User: The target is an IS110 family transposase from Bacilli.

Target sequence: MLENDVNLKFSGEKTKRDLPGCIASISWVVVSTAFGVAKLAKVKQFVRATGGARKAAKVLMKIIKGGRSQENFQQFGKIVMDLSSEVLGIKDIKDNCA

Starting binder: QSESEIALDFLADLFKAILEFMDEGPFSESELKERVLESFAEIMRKAALRFKKAGAKDAVESFRSIFEAMANSSEFSDNIKKRAKEILKEIA

A model of the two together, with the target as the first chain:
Amino acid sequence: MLENDVNLKFSGEKTKRDLPGCIASISWVVVSTAFGVAKLAKVKQFVRATGGARKAAKVLMKIIKGGRSQENFQQFGKIVMDLSSEVLGIKDIKDNCA
Amino acid sequence: QSESEIALDFLADLFKAILEFMDEGPFSESELKERVLESFAEIMRKAALRFKKAGAKDAVESFRSIFEAMANSSEFSDNIKKRAKEILKEIA
């Protein structure tokens, strides 16, 4: 079951300032998402919408820090923000990065 | 190199790997999963070693926990579990 693997590793961190925990949660979700092609397609769409892998990483880290703020919407646009929300809406990422 | 820069580089490598595998053409779902996991394991290994060199103990421990979960989960192939165990020894 999925919850035991996650709870053993990432429970207990609820702040965006715990960068190691947040990165670990993203890493685990991406590893687990390898079992679900649809979620990888969403990540691909997000990466392409930002203009490439490094830009996507920068954008995602800014969105993790600033959330769905008006500034982020103005900078990145609705499509990028909506795609990032699909990526960040995965429970384990939300619990450890939000 | 700061923890934030290591994290940024890690996410960039991860996203690049996702793009490459999703664009490589038709593989079976099983083959795609295995190749993606091998690539993810290598990317995570490199990041864990960089965090270790930077003295970022919490980050190394977080990656160690992921590799432990990979090594002990029946959802992963024997090859992936073996690789996770090797990486655990390397980042210990």
């Amino acid at each position: 079951m999925l919850e035991n693997d996650v709870n053993l590793k990432f429970s207990g961190e609820k702040t965006k300032r715990d960068l190691p925990g947040c990165i670990a949660s993203i890493s685990w979700v991406v590893v687990s998402t390898a079992f679900g092609v649809a979620k990888l397609a969403k990540v691909k769409q997000f990466v392409r919408a930002t203009g490439g892998a490094r830009k996507a990483a920068k954008v995602l880290m800014k969105i993790i820090k600033g959330g769905r703020s008006q500034e982020n919407f103005q900078q990145f646009g609705k499509i990028v923000m909506d795609l990032s929300s699909e990526v960040l809406g995965i429970k384990d990422i939300k619990d450890n990065c939000a | 190199q700061s923890e934030s820069e290591i994290a940024l580089d890690f996410l960039a490598d991860l996203f690049k790997a996702i793009l490459e595998f999703m664009d490589e053409g038709p593989f079976s779902e099983s083959e795609l999963k295995e190749r993606v996991l091998e690539s993810f394991a290598e990317i995570m290994r490199k990041a864990a070693l960089r965090f270790k060199k930077a003295g970022a103990k919490d980050a190394v421990e977080s990656f160690r926990s992921i590799f432990e979960a990979m090594a002990n989960s029946s959802e992963f192939s024997d090859n992936i579990k073996k690789r996770a165990k090797e990486i655990l020894k390397e980042i210990a």

Model: All structures and outcomes here are computed predictions, and none has been tested experimentally.

User: What happens with A to E at position 12, K to M at 33 and L to R at 37 in the binder?

Model: Predicted affinity increases, and this mutant becomes the running best. On the first helix, E12 reaches further than alanine, forming a salt bridge with target R54. On the second, R37 keeps leucine's contact with target V31 and adds a hydrogen bond to its backbone, while M33 only grazes the target. Either new polar interaction could contribute.

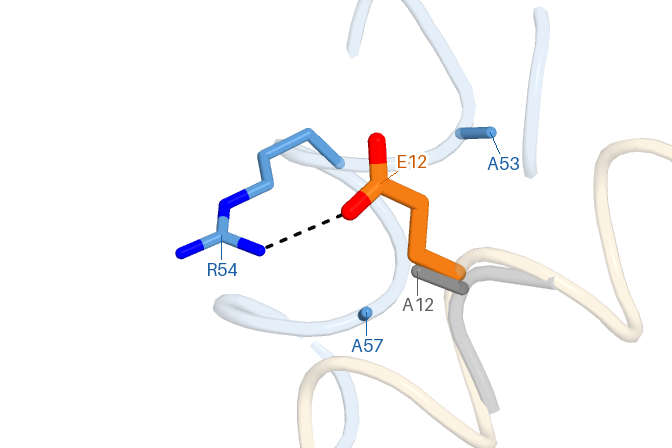
A to E at position 12 near target A53, R54 and A57, with old side chains gray, new ones orange and target residues blue. Each close-up shows one of several predicted models, with close polar atoms joined by dashes; the discussion ignores those that don't recur across predictions.

User: What about L to F at position 8, F to D at 15 and L to V at 32?

Model: The mutant is computed to be strongly unfavorable. It has no reliable pose, so only the old contacts offer clues. Binder F15 fills a hydrophobic patch including target V43, F46, V47 and L60, where burying aspartate's charge would probably be costly.

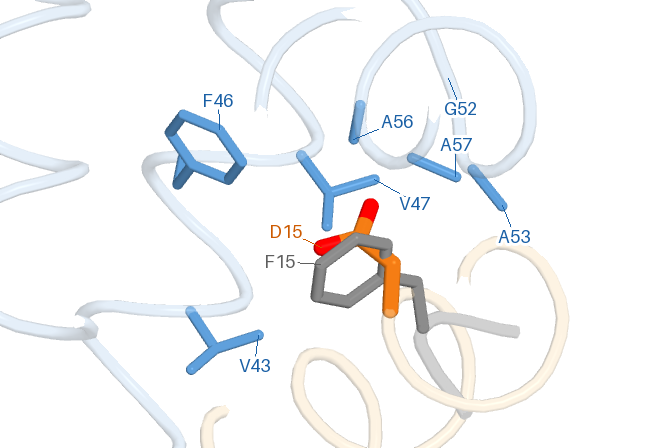
F to D at position 15, overlaid on the earlier pose, near target V43, F46 and V47.

User: And S to E at position 4, L to E at 8 and I to P at 43?

Model: Predicted affinity increases, making this the running best. Binder E4 forms a salt bridge with target K65 that serine could not. E8 retains leucine's packing against target A57, K58 and M61 and pairs with the charge of K58. These lysines plausibly favor acidic partners. Binder position 43 makes no lasting contact before or after.

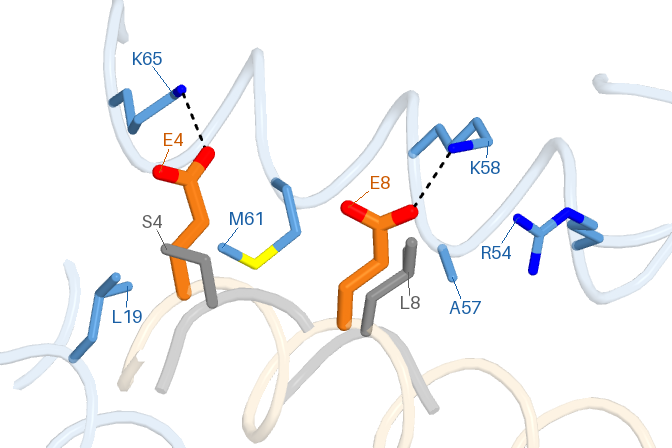
L to E at position 8 and S to E at 4, near target K58, M61 and K65.

User: How do A to M at position 7, I to V at 66 and E to N at 75 fare?

Model: They are computed to be unfavorable together. Binder M7 adds contact with target L19, and V66 trades target A24 for S27. In a binder loop, N75 loses glutamate's hydrogen bonds to target T33, which may outweigh the added packing.

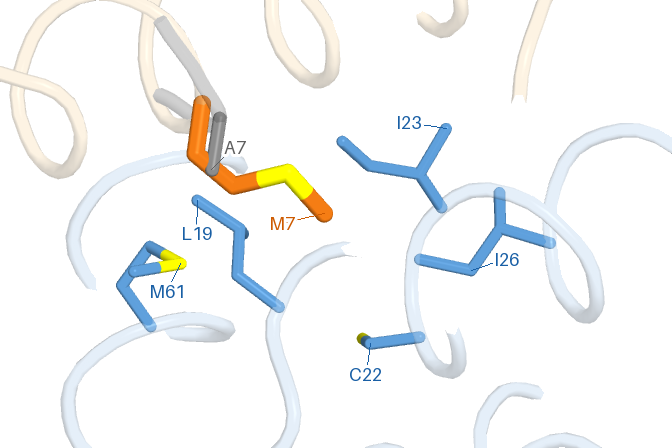
A to M at position 7, near target L19, I23 and M61.

User: What follows from L to V at position 14, F to R at 15 and F to Y at 51?

Model: Predicted affinity decreases sharply, and the binder cannot be placed with confidence. Binder L14 is peripheral, and F51 rests on target P20 and I23. My main suspect is R15, which would bring a charge into the hydrophobic patch.

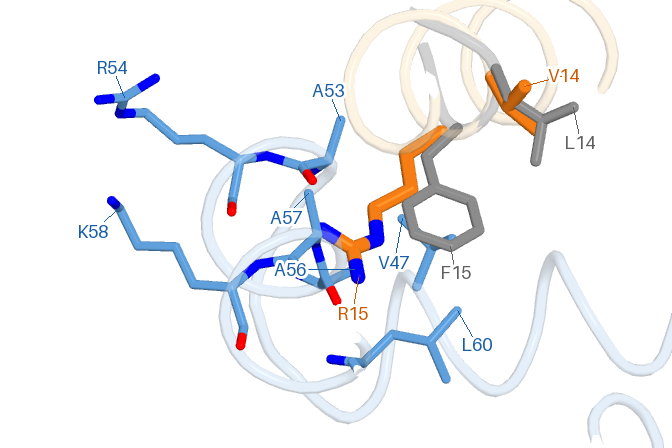
F to R at position 15 and L to V at 14, overlaid on the earlier pose, near target V47, A53 and L60.

User: Suppose we take E to L at position 38, D to S at 58 and A to G at 59?

Model: This is computed to be favorable and becomes the running best. Binder position 38 stays off the interface, S58 and G59 only brush target P20, and binder F76 gains packing on target W28. The contacts offer no clear explanation.

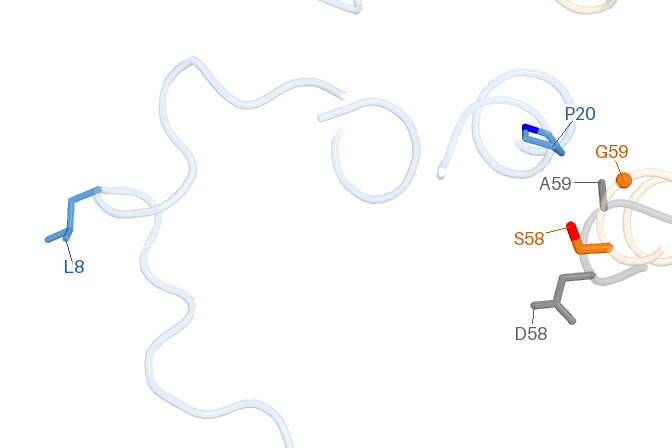
A to G at position 59 and D to S at 58, with target L8 and P20.

User: What do F to L at position 15, I to W at 18 and V to K at 36 do?

Model: Predicted affinity decreases. Binder L15 keeps target A56, A57 and L60 but loses V43, F46, V47 and A53. Binder W18 reaches target V30 and K39, and binder K36 meets target F35, apparently without making up for the emptier patch.

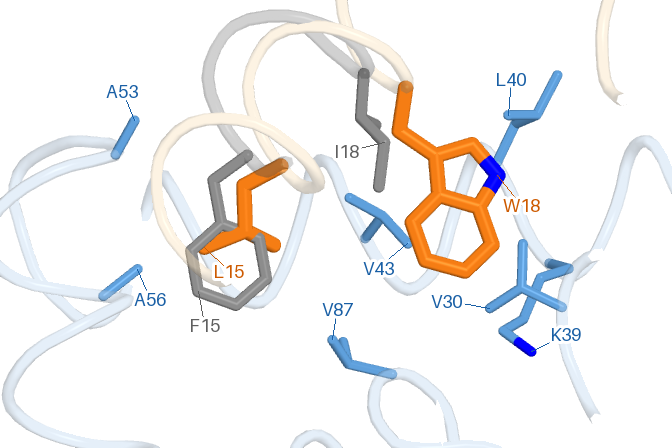
F to L at position 15 and I to W at 18, near target L40, V43 and A56.

User: And E to R at position 4, F to I at 15 and F to Y at 40?

Model: The combination is computed to be unfavorable. Binder R4 replaces the salt bridge to target K65 with a like charge, and I15 retains only target A53 and A56. Both repulsion and poorer filling could matter, although binder Y40 adds contact with target V31.

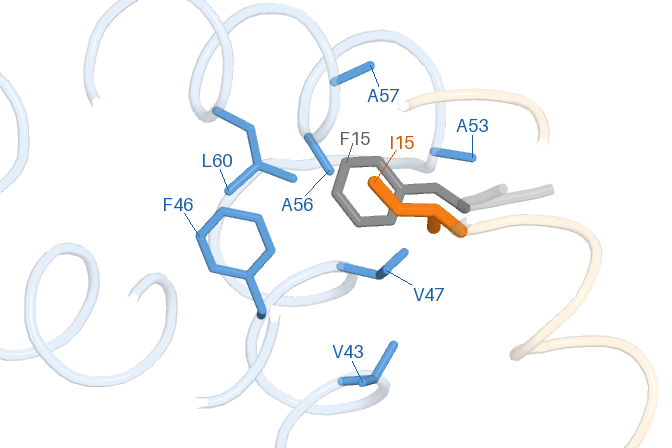
F to I at position 15, near target F46, A53 and A56.

User: How about M to W at position 22, F to K at 51 and S to M at 62?

Model: Predicted affinity decreases greatly. Binder W22 extends from target K44 onto L40 and A41, and M62 packs against target A24. However, binder K51 loses target P20 and puts a charged side chain beside hydrophobic I23. The start of the first helix also sheds contacts, suggesting a shifted fit.

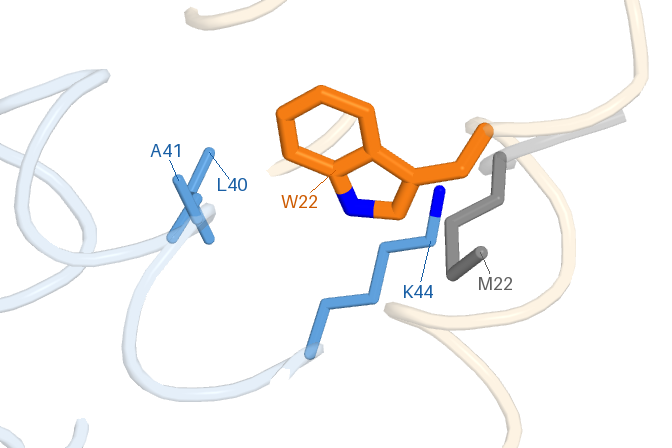
M to W at position 22, with the old binder overlaid on the new pose, near target L40, A41 and K44.

User: What of E to D at position 12, F to L at 15 and I to L at 18?

Model: This mutant is computed to be unfavorable. Binder D12 pairs with target R54 but loses A53, and L18 exchanges target K44 for F35. Binder L15 again misses target V43, F46 and V47, suggesting that leucine is too small here.

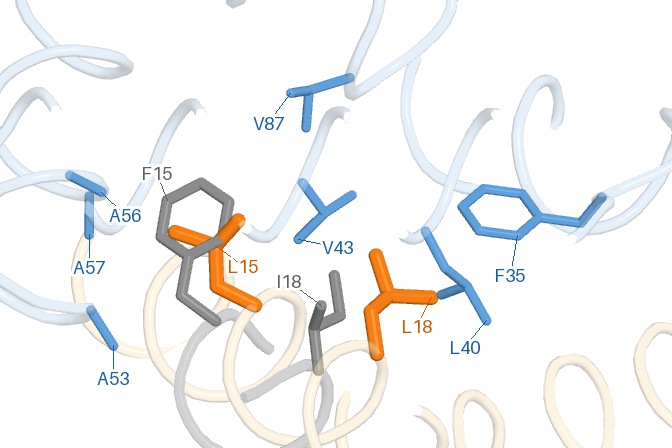
F to L at position 15 and I to L at 18, near target F35, V43 and A56.

User: What about L to G at position 11, L to M at 32 and R to Q at 37?

Model: There is a large decrease in predicted affinity. Binder L11 sits against target A57, L60 and M61; glycine gives up that packing and may destabilize the helix. Binder M32 loosens contact with target V37 and L40. Q37 preserves the backbone hydrogen bond, so lost hydrophobic packing seems the likelier cause.

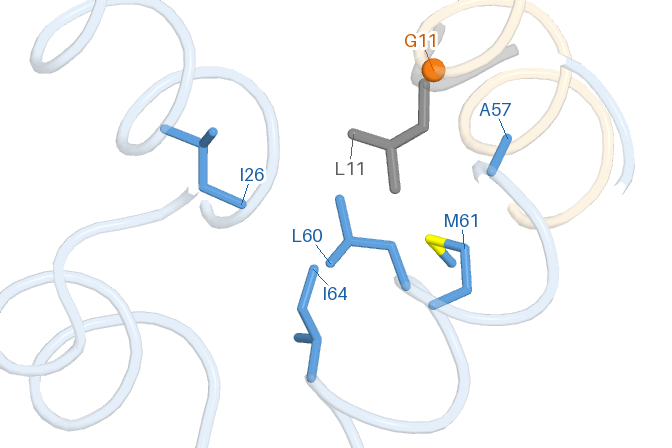
L to G at position 11, near target A57, L60 and M61.

User: And E to M at position 12, F to D at 15 and I to Y at 18?

Model: They are computed to be highly unfavorable, with no dependable pose. Every mutant with a charge at binder position 15 has behaved this way despite different accompanying substitutions, which points toward the cost of burying it.

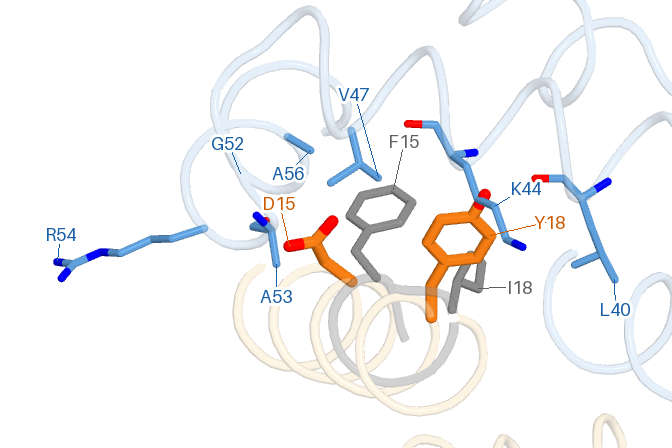
F to D at position 15 and I to Y at 18, overlaid on the earlier pose, near target L40, V47 and A53.

User: How do E to G at position 3, L to I at 14 and I to K at 18 turn out?

Model: Predicted affinity decreases steeply. Binder G3 loses target P20, and I14 loses a faint contact with target I26. Binder K18 lies against target F35, L40 and V43, nonpolar surroundings that probably suit isoleucine better than a charge.

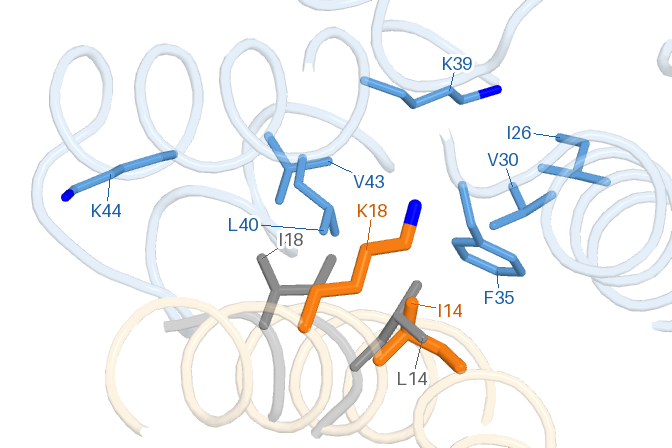
I to K at position 18 and L to I at 14, near target F35, L40 and V43.

User: What happens with L to T at position 14, R to K at 37 and F to L at 63?

Model: The result is computed to be unfavorable. Binder K37 keeps the hydrogen bond to target V31, and T14 gives up little contact. On the third helix, F63 covers target I23, A24 and S27, whereas leucine hardly reaches them, a plausible source of the loss.

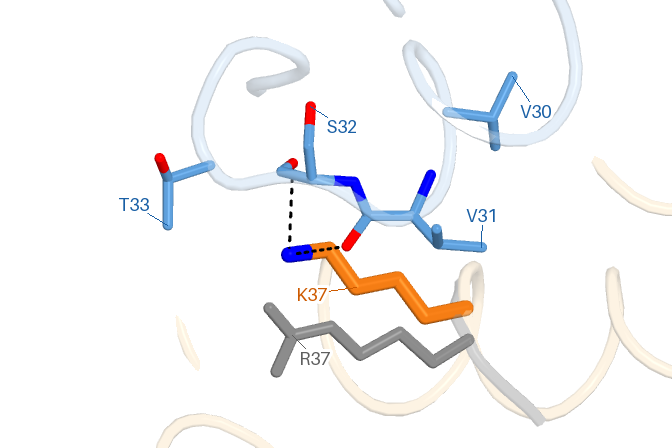
R to K at position 37, near target V30, V31 and S32.

User: And K to E at position 16, R to L at 37 and I to V at 66?

Model: Predicted affinity decreases substantially. Binder L37 still touches target V31 but cannot hydrogen-bond to its backbone, and the shorter V66 loses target A24. Binder E16 keeps contact with target A53. The missing bond and thinner packing may both contribute.

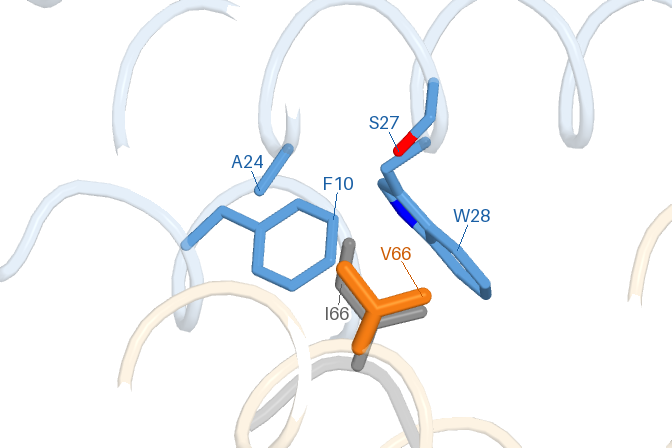
I to V at position 66, with the old binder overlaid on the new pose, near target A24, S27 and W28.

User: What about A to N at position 7, L to D at 19 and M to L at 22?

Model: This is computed to be very unfavorable. Binder N7 puts a polar group against target I23 and M61, and L22 loses target K44. Binder D19 trades packing on target V47 for a salt bridge with R48, which appears insufficient compensation.

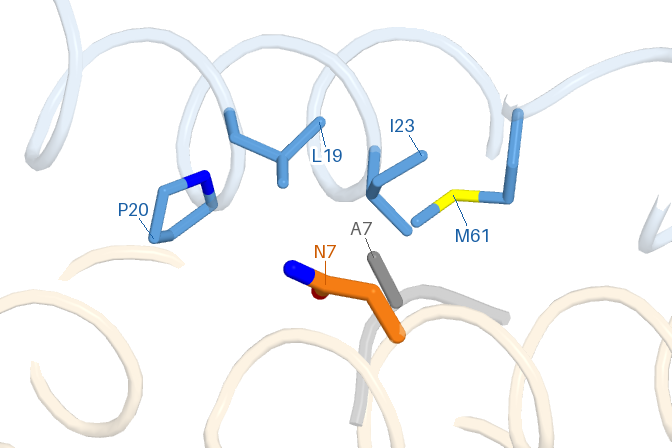
A to N at position 7, near target I23 and M61.

User: How do E to A at position 12, L to A at 19 and M to Y at 44 compare?

Model: Predicted affinity decreases markedly. Binder Y44 gains hydrogen bonds to target S27, but A12 loses target A53 and A19 scarcely reaches V47. Shortening these side chains around binder F15 may weaken that region, though tyrosine's bulk could also interfere.

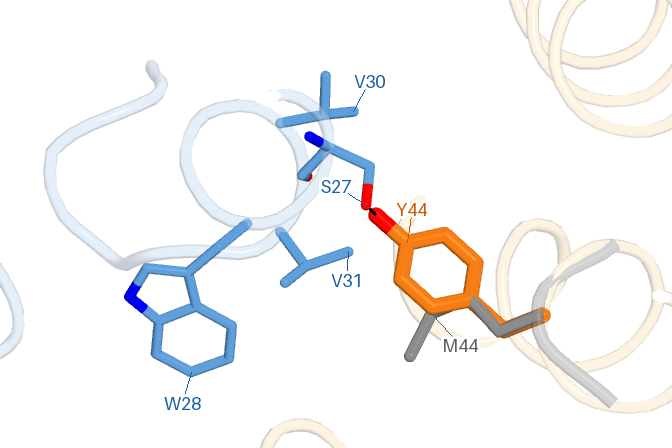
M to Y at position 44, near target S27 and V31.

User: And E to Q at position 12, F to D at 21 and M to Y at 70?

Model: Predicted affinity is essentially unchanged, so the running best stays. Binder Q12 keeps glutamate's packing on target A53 and R54, suggesting the charge is dispensable. Binder D21 loses target L40 while Y70 packs on target V31, so effects may cancel.

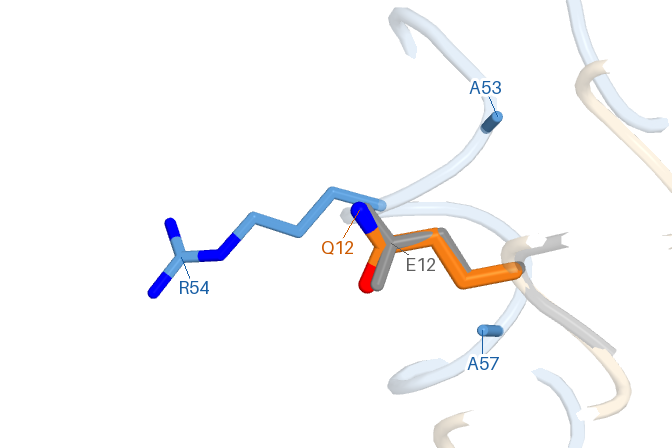
E to Q at position 12, near target A53, R54 and A57.

User: Which design is best overall?

Model: The sixth mutant, which carries forward the substitutions of the first and third. Its predicted affinity is far above the start's, and its interface is modelled with confidence.

Final binder: QSEEEIAEDFLEDLFKAILEFMDEGPFSESELMERVRLSFAEPMRKAALRFKKAGAKSGVESFRSIFEAMANSSEFSDNIKKRAKEILKEIA

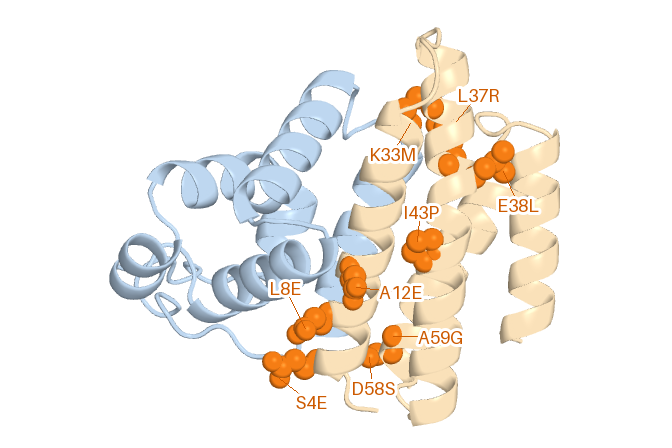
The final complex, with the target pale blue, the binder pale orange and side chains differing from the start as orange spheres.

User: What does this target want from a binder?

Model: The predictions favor a hydrophobic face on the first helix, with F15 filling the patch around target V43, F46, V47 and L60, supported by binder L11, I18 and L19. They favor glutamates at binder positions 4 and 8, facing target K65 and K58, and a long polar side chain at 12. Binder position 37 suits a hydrogen-bond donor to the backbone of target V31, while binder F51, F63 and I66 cover the target helix from P20 to W28.

Because substitutions come in groups, individual roles remain inferences. The predictions argue against charges at binder positions 15, 18 and 51, a positive residue at 4, and smaller side chains at 11, 15, 19 and 63.